The target was an ArnR1-like winged helix-turn-helix domain-containing protein from Ignisphaera aggregans.

Target sequence: MNRKRNKLLIVMDILETLSRESIAPTRLAIHVNMPYDRLINILRELESKGLIKIVDGSHSRSVVLTDKGLKLLEELRRIKNILSEYGLL

Starting antibody Fv, with VH and VL each numbered sequentially: VH: EVQLLESGGGLVQPGGSLRLTCATSGFTISDYRMSWVRQAPGKGLEWVSSYGADVDYTYYADSVKGRFTISRDNSKSTLSLHMNSLRAEDSALYFCAKVLEKYLPNRAFDSWGQGTLVTVSS VL: DIQMTQSPSTLSASVGDRVTITCRASQSVSNYRAWYQQKPGKAPKLLIYTADNLYSGVPSRFSGSGSGTEFTLTISSLQPDDFATYYCQHSEGAYYTFGQGTKVEIK

Predicted starting complex, target first:
């Protein structure tokens, strides 16, 4: 039923979710349909590249998109649109 | 104290060019997304352009894309807007604005300059 | 793209009145919403950010609420300093959209 996503689609799904809201990592795992342990590893990688930030608040932790991450998302959207025009997605 | 001071406005003919400058103090300019927002006489607010925090990414409203160029000088703590091919509809008071935080959840503009007036008429 | 429509365009009210200004989006919007106050000849001032957070130094009579396509700014008891024009704002990605403004005038 559900096909395993490649890393590009996973990263895009994460960035798309973050473009709409800041979100706790546990809730993000539910939104992108991914085990928490796998998600946190991906988030640490994205954070090390400056694409997202994990922010500790007084009551909860949240994940937010940086300007660098937003720029990557915009380029990924453009590429997805081109590929869709050719029927490759 | 955060301060933003715009300059460089004036009267210009259609097709002309202007350079607006925003002098900033009280914060590190590269830590925040910086923006230009304009207000035509008797009209509402319109976002024009932004310069990303800690990156060289720039963003433009469709109405100015290809004609305006935003730039930032970190050493001088200044934001600039280079306006070419000016049209009557570009006539407005141009504000420089700083976002509250550099992360998406708090991208509201918490500090504004007083604006510099641009008038495009023949 | 998302269009933002404010209502009313002009509102007449007396000191002490409860005032509600509505901003309607053409489609559902996130919580990246803000409200600004602007007086003639002055720059806008931030009142509310991230949907319902009161900016530092803003009186507690101001509040933001709503979700989906409709959100509001409420002034619980209008004061003389509150006669101004108010703008809603939403941001999506790198782009910002403002409502057209609501002028609050003395009755």
């Amino acid at each position: 039923m559900n096909r395993k996503r490649n890393k590009l689609l996973i990263v895009m799904d994460i960035l798309e979710t973050l473009s709409r809201e800041s979100i706790a990592p546990t809730r993000l795992a539910i939104h992108v349909n991914m085990p928490y342990d796998r998600l946190i590893n991906i988030l640490r990688e994205l954070e090390s590249k400056g694409l997202i930030k994990i922010v500790d608040g007084s009551h909860s932790r949240s994940v937010v998109l940086t300007d660098k991450g937003l720029k990557l998302l915009e380029e990924l959207r453009r590429i997805k649109n081109i590929l869709s025009e050719y029927g490759l997605l | 104290e955060v301060q933003l001071l715009e300059s460089g406005g004036g009267l210009v003919q259609p097709g002309g060019s202007l350079r607006l400058t925003c002098a900033t103090s009280g914060f590190t300019i590269s830590d925040y997304r910086m923006s230009w927002v304009r207000q035509a006489p008797g009209k509402g607010l319109e976002w024009v352009s932004s310069y990303g925090a800690d990156v060289d990414y720039t963003y433009y409203a469709d109405s100015v894309k290809g004609r305006f160029t935003i730039s930032r000088d970190n050493s001088k703590s200044t934001l600039s807007l280079h306006m070419n091919s000016l049209r009557a509809e570009d006539s407005a008071l141009y504000f420089c604005a700083k976002v509250l935080e550099k992360y998406l959840p708090n991208r509201a503009f918490d500090s504004w300059g007083q604006g510099t007036l641009v008038t495009v008429s023949s | 793209d998302i269009q933002m429509t404010q209502s009313p365009s002009t509102l007449s009210a007396s000191v002490g009145d409860r005032v509600t200004i509505t901003c309607r989006a053409s489609q559902s919007v996130s919580n990246y919403r803000a409200w600004y106050q602007q007086k003639p000849g002055k720059a806008p001032k931030l009142l509310i950010y991230t949907a319902d957070n009161l900016y530092s130094g803003v009186p507690s009579r101001f509040s933001g609420s709503g979700s989906g396509t409709e959100f509001t700014l409420t002034i619980s008891s209008l004061q003389p300093d509150d006669f101004a024009t108010y703008y809603c704002q939403h941001s999506e990605g790198a782009y910002y959209t403002f409502g057209q403004g609501t002028k609050v005038e003395i009755k």

All structures and binding effects described here were computed; none came from measurements.

The first variant changed VH Val55 to Arg, and the prediction suggested that this hurt binding. The valine, in CDR-H2, had only grazed target Asp67 and Lys68. Arginine might have paired with the aspartate, but it also brought a long, positive side chain close to the lysine. The variant could not be docked with confidence, so any such explanation remained a guess. The starting design stayed the running best.

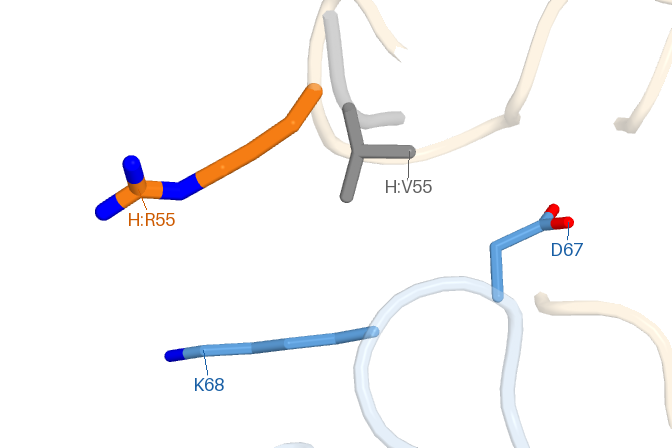
VH Val55 to Arg beside target Asp67 and Lys68, with the old side chain in gray, the new one in orange and target residues in blue. In every panel, a dashed line is a polar contact in that particular model; the text follows the consensus of the predictions, so the two can differ.

For VH Tyr103 to Gly, in CDR-H3, the predicted outcome was a large gain of affinity. The tyrosine had rested against target Lys53, whereas the glycine made a main-chain hydrogen bond with the backbone of target Asp67. Other contacts appeared too: VH Val55 packed on target Asp67, VH Leu104 met target Val64, and the backbone of VH Lys102 bonded to target Lys53. Removing the ring probably let the loop settle more closely, which showed how a side chain can touch the target and still be in the way. This variant became the running best.

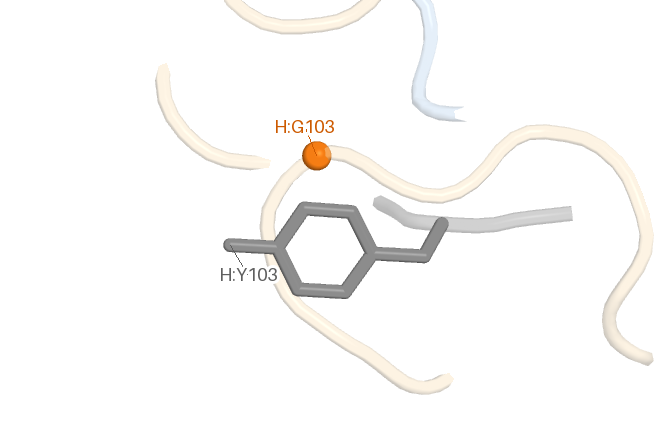
VH Tyr103 to Gly, with the old binder laid onto the new pose and no target residue near enough to draw.

With VH Tyr59 to Lys and VL Tyr32 to Ser together, predicted binding stayed about level with the running best. In CDR-H2, position 59 exchanged packing on target Leu70 for a salt bridge with target Glu74, and nearby VH Asp54 gained one with target Lys68. In CDR-L1, Tyr32 had lain against target Arg20, Glu21 and Ser22 and bonded to the backbone in that region, but serine kept no lasting contact. Gains in VH may have offset losses in VL, although the pair could not show this. Neither substitution was kept.

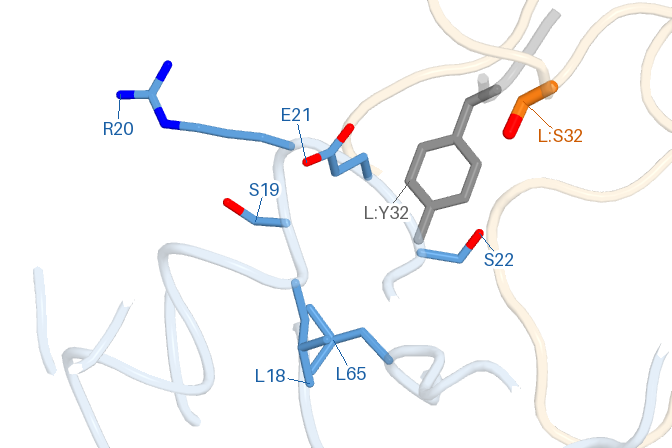
VL Tyr32 to Ser, shown with target Leu18 through Ser22 and Leu65.

The modelled effect of VH Gly52 to His was reduced target engagement. The glycine, in CDR-H2, had scarcely reached target Asp67, and histidine packed against it. Its neighbours shifted, however. VH Tyr57 and Tyr59 gained hydrogen bonds to target Glu75 and Glu74, respectively, but lost their packing on Glu74 and Leu70, while VH Val55 came off target Asp67. The added ring seemed to disturb a loop that already fitted, so the glycine stayed.

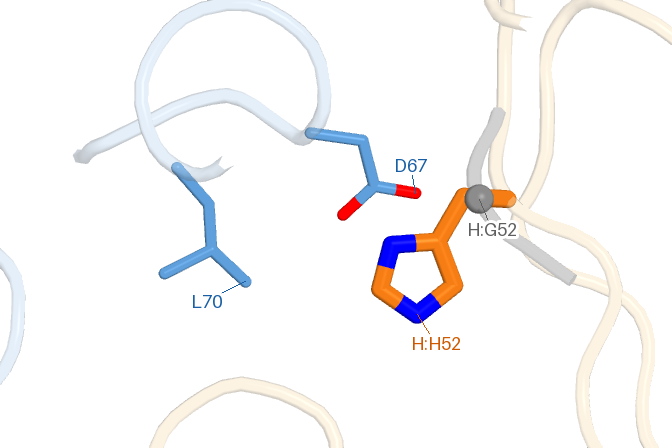
VH Gly52 to His, shown with target Asp67 and Leu70.

Changing VH Gly103 to Phe along with VL Asn31 to Arg appeared to hurt predicted binding badly. Phenylalanine gave up the main-chain bond to target Asp67 and only brushed target Lys53 and Val64 through Thr66. In CDR-L1, arginine replaced the asparagine's bond to the backbone of target Ser22 with a main-chain bond to Arg20 and packing on Glu21. Several CDR-H2 contacts also disappeared. The result fitted the idea that a ring at VH 103 was obstructive, but the arginine could have shared the blame. Both were dropped.

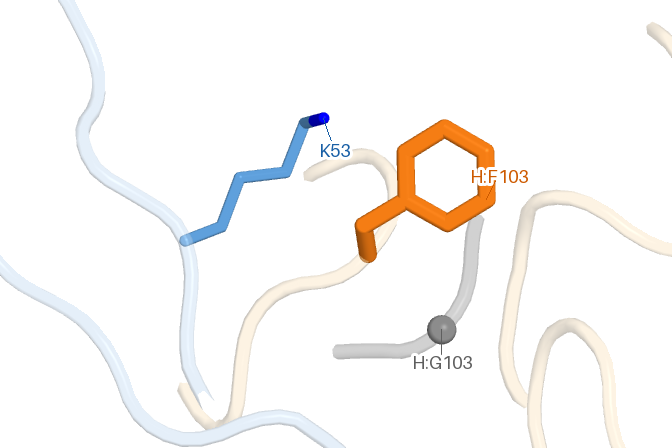
VH Gly103 to Phe, shown with target Lys53.

VH Val55 to Arg was then tried on the design carrying VH Gly103, and the predicted outcome was a large loss of affinity. Here the valine had packed against target Asp67, Lys68 and Lys71, and arginine again left the model without a reliable pose. A compact, uncharged side chain plausibly suited a site flanked by two lysines better than another positive charge. Valine was retained.

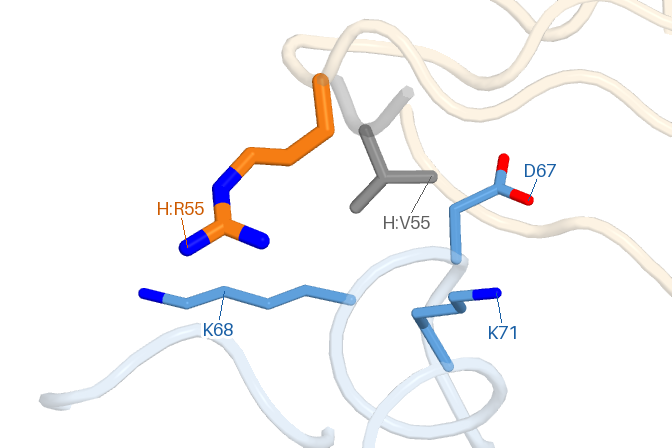
VH Val55 to Arg, shown with target Asp67, Lys68 and Lys71.

With VH Tyr57 to Ile, computed binding deteriorated relative to the running best. This CDR-H2 tyrosine had lain across target Lys71 and Glu74, and isoleucine reached only the lysine. CDR-H3 lost contacts as well, with target Lys53, Thr66 and Leu70. A broad ring can cover the hydrocarbon stems of charged residues along a helix, and the shorter, branched side chain probably covered too little. The substitution was discarded.

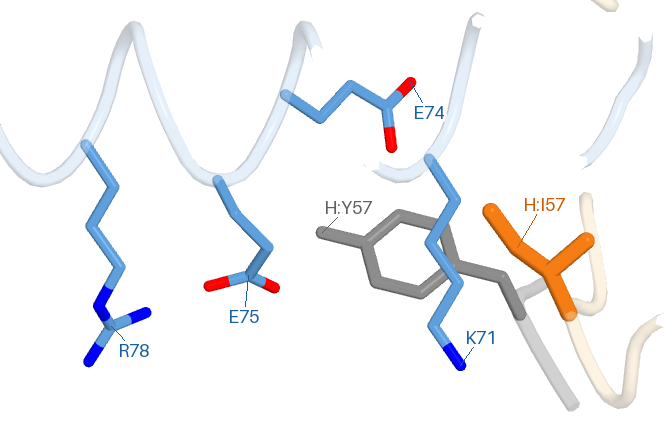
VH Tyr57 to Ile, shown with target Lys71, Glu74, Glu75 and Arg78.

Combining VH Pro105 to Lys with VL Asn31 to Leu sharply reduced modelled target engagement. The proline, in CDR-H3, had sat against target Thr66, Asp67 and Leu70, and the asparagine had bonded to the backbone of target Ser22. No trustworthy pose emerged for the variant. Lysine lacks proline's ability to stiffen a loop, and leucine has no side-chain hydrogen-bonding group, so either could have been responsible. Neither was carried forward.

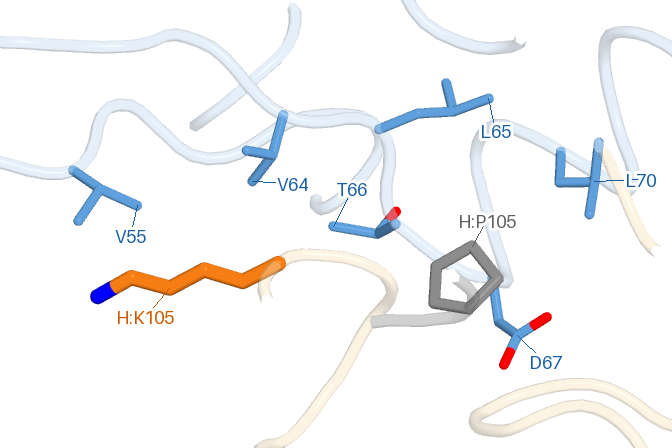
VH Pro105 to Lys, with the variant laid onto the earlier design's pose near target Val55, Val64 through Asp67 and Leu70.

The paired change of VH Gly52 to Tyr and VH Tyr57 to Phe seemed to weaken predicted binding. The new tyrosine packed on target Asp67 and Leu70, while phenylalanine kept target Lys71 but lost Glu74. As with histidine at position 52, VH Val55 left target Asp67 and VH Tyr59 left Leu70. VL Glu92 also came away from target Arg20. Crowding at position 52 was a plausible cause, though the missing hydroxyl at 57 may have contributed. The running best was unchanged.

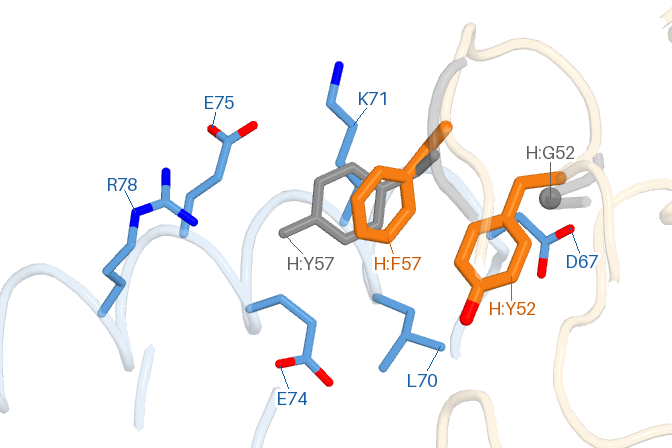
VH Gly52 to Tyr and VH Tyr57 to Phe, shown with target Asp67, Leu70, Lys71, Glu74, Glu75 and Arg78.

For VH Tyr59 to Trp together with VL Gly93 to Ala, the prediction was a gain of affinity. Where tyrosine had packed only on target Leu70, tryptophan spanned Asp67, Leu70 and Glu74 and hydrogen bonded to the glutamate. An indole suits such a patch because it offers both a wide nonpolar face and a hydrogen-bond donor. Alanine, in CDR-L3, preserved the glycine's main-chain bond with target Ser19 and added contact with Leu70. The backbone bonds from VH Lys102 and Gly103 were lost, suggesting that they were not essential. Both substitutions entered the running best, with their separate contributions unresolved.

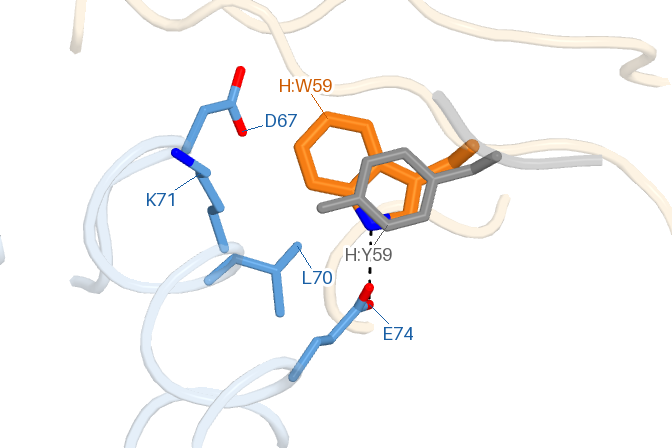
VH Tyr59 to Trp, shown with target Asp67, Leu70, Lys71 and Glu74.

With VL Ser30 to Tyr, expected binding improved relative to the running best. In CDR-L1, the serine had touched only target Glu21, whereas tyrosine lay against both Arg20 and Glu21. The adjacent VL Asn31 also gained packing on Glu21. The ring probably helped by covering more of these two long side chains, and no contacts were lost elsewhere. This variant became the running best.

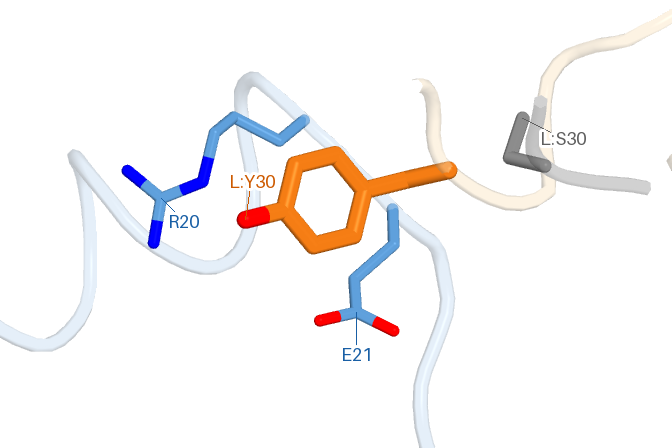
VL Ser30 to Tyr, shown with target Arg20 and Glu21.

The computed effect of VH Tyr57 to Trp left target engagement comparable to the running best. Both rings packed on target Lys71, and tryptophan added a hydrogen bond to target Glu74. An exposed hydrogen bond often yields little because it replaces bonds to water, which may have been the case here. Tyrosine was kept.

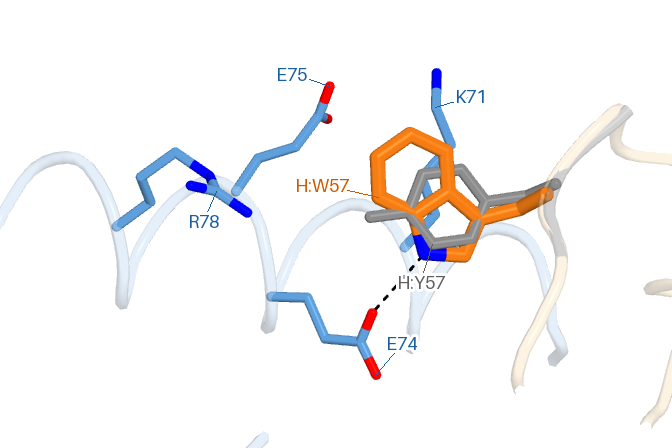
VH Tyr57 to Trp, shown with target Lys71, Glu74, Glu75 and Arg78.

Pairing VH Tyr57 to Trp with VH Lys102 to Pro seemed to do little to predicted binding. Tryptophan made the same contacts with target Lys71 and Glu74 as before. In CDR-H3, Lys102 no longer had a persistent partner, and proline merely skimmed target Lys53, so it apparently had little to add. The pair was not adopted.

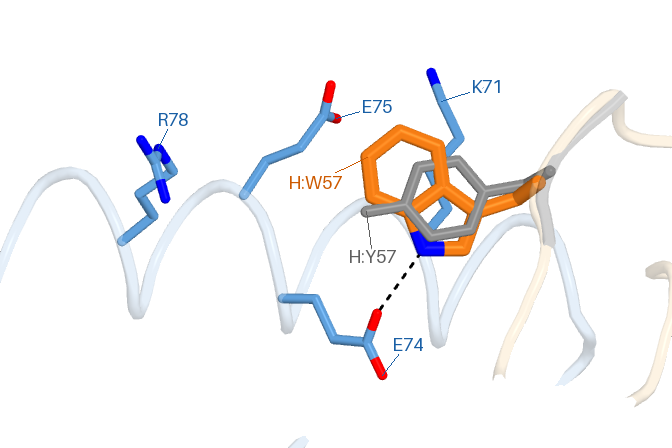
VH Tyr57 to Trp from the paired variant, shown with target Lys71, Glu74, Glu75 and Arg78.

For VL Tyr32 to Lys, the predicted outcome was a loss of affinity. Tyrosine had covered target Arg20, Glu21 and Ser22. Lysine bonded to the backbone of target Leu18 but packed only on Glu21, and VL Asn31 lost both its packing on Glu21 and a hydrogen bond to Ser22. The ring therefore seemed to support its neighbour as well as cover the target. Serine here had been tolerated, but only alongside a VH substitution that may have compensated. Tyrosine stayed.

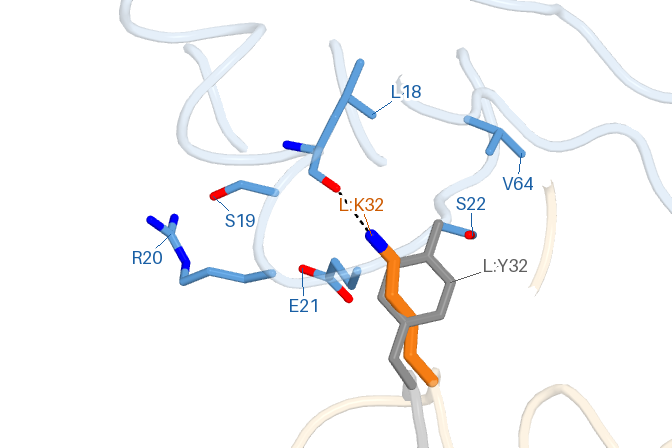
VL Tyr32 to Lys, shown with target Leu18 through Ser22 and Val64.

With VH Lys102 to Pro alone, modelled binding remained essentially unchanged. Once more, a lysine with no steady contact gave way to a proline that only just reached target Lys53. This agreed with the paired variant and suggested that the side chain here mattered little. It was not carried forward.

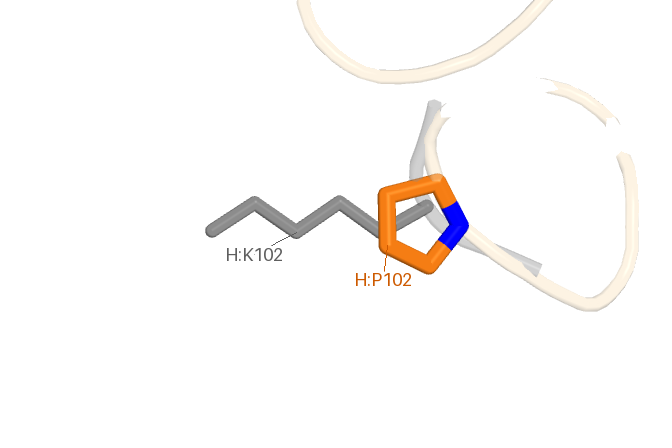
VH Lys102 to Pro, with no target residue near enough to draw.

The predicted effect of VL Thr50 to Ile on target engagement was negligible. The threonine, in CDR-L2, had made only glancing contact with target Ser22, and isoleucine made none that lasted. Extra hydrophobic surface presumably had nothing to bury against at this edge, and threonine was retained.

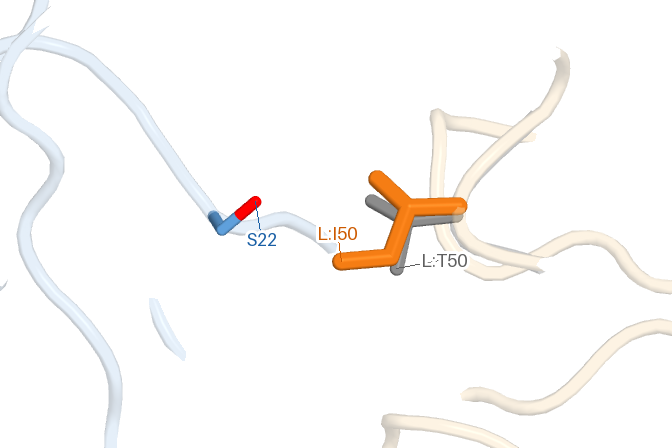
VL Thr50 to Ile, shown with target Ser22.

The best design overall carried VH Tyr59 to Trp, VH Tyr103 to Gly, VL Ser30 to Tyr and VL Gly93 to Ala. It had a confidently modelled interface and was predicted to bind far better than the start.

Final sequence: VH: EVQLLESGGGLVQPGGSLRLTCATSGFTISDYRMSWVRQAPGKGLEWVSSYGADVDYTWYADSVKGRFTISRDNSKSTLSLHMNSLRAEDSALYFCAKVLEKGLPNRAFDSWGQGTLVTVSS VL: DIQMTQSPSTLSASVGDRVTITCRASQSVYNYRAWYQQKPGKAPKLLIYTADNLYSGVPSRFSGSGSGTEFTLTISSLQPDDFATYYCQHSEAAYYTFGQGTKVEIK

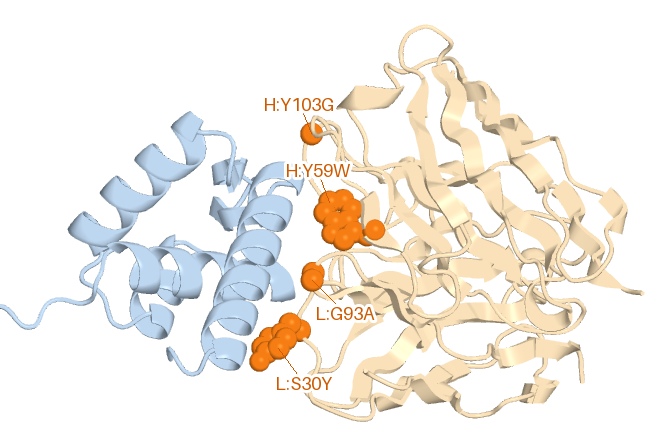
The whole final complex, with the target in pale blue, the binder in pale orange and side chains differing from the start as orange spheres.

Taken together, the predictions favored aromatic cover on two patches of the target. Along the helix from Asp67 to Glu74, that meant Trp at VH 59 and Tyr or Trp at VH 57, with compact Val at VH 55. Across target Arg20 to Ser22, it meant Tyr at VL 30 and 32, flanking the hydrogen-bonding VL Asn31. VH Leu104 and Pro105 supplied nonpolar packing around target Val64 to Thr66. Polar anchors came from VH Arg33 and the Ala53 backbone at target Asp67, and from VH Arg107 and the VL Ala93 backbone at target Ser19, though the three VH anchors were never varied.

The predictions also favored leaving room, with Gly at VH 52 and 103. They argued against rings at those two positions, Arg at VH 55, Ile at VH 57 and Lys at VL 32, and, less certainly, against replacing VH Pro105 or VL Asn31. A new contact tended to pay only when the surrounding loops kept their fit.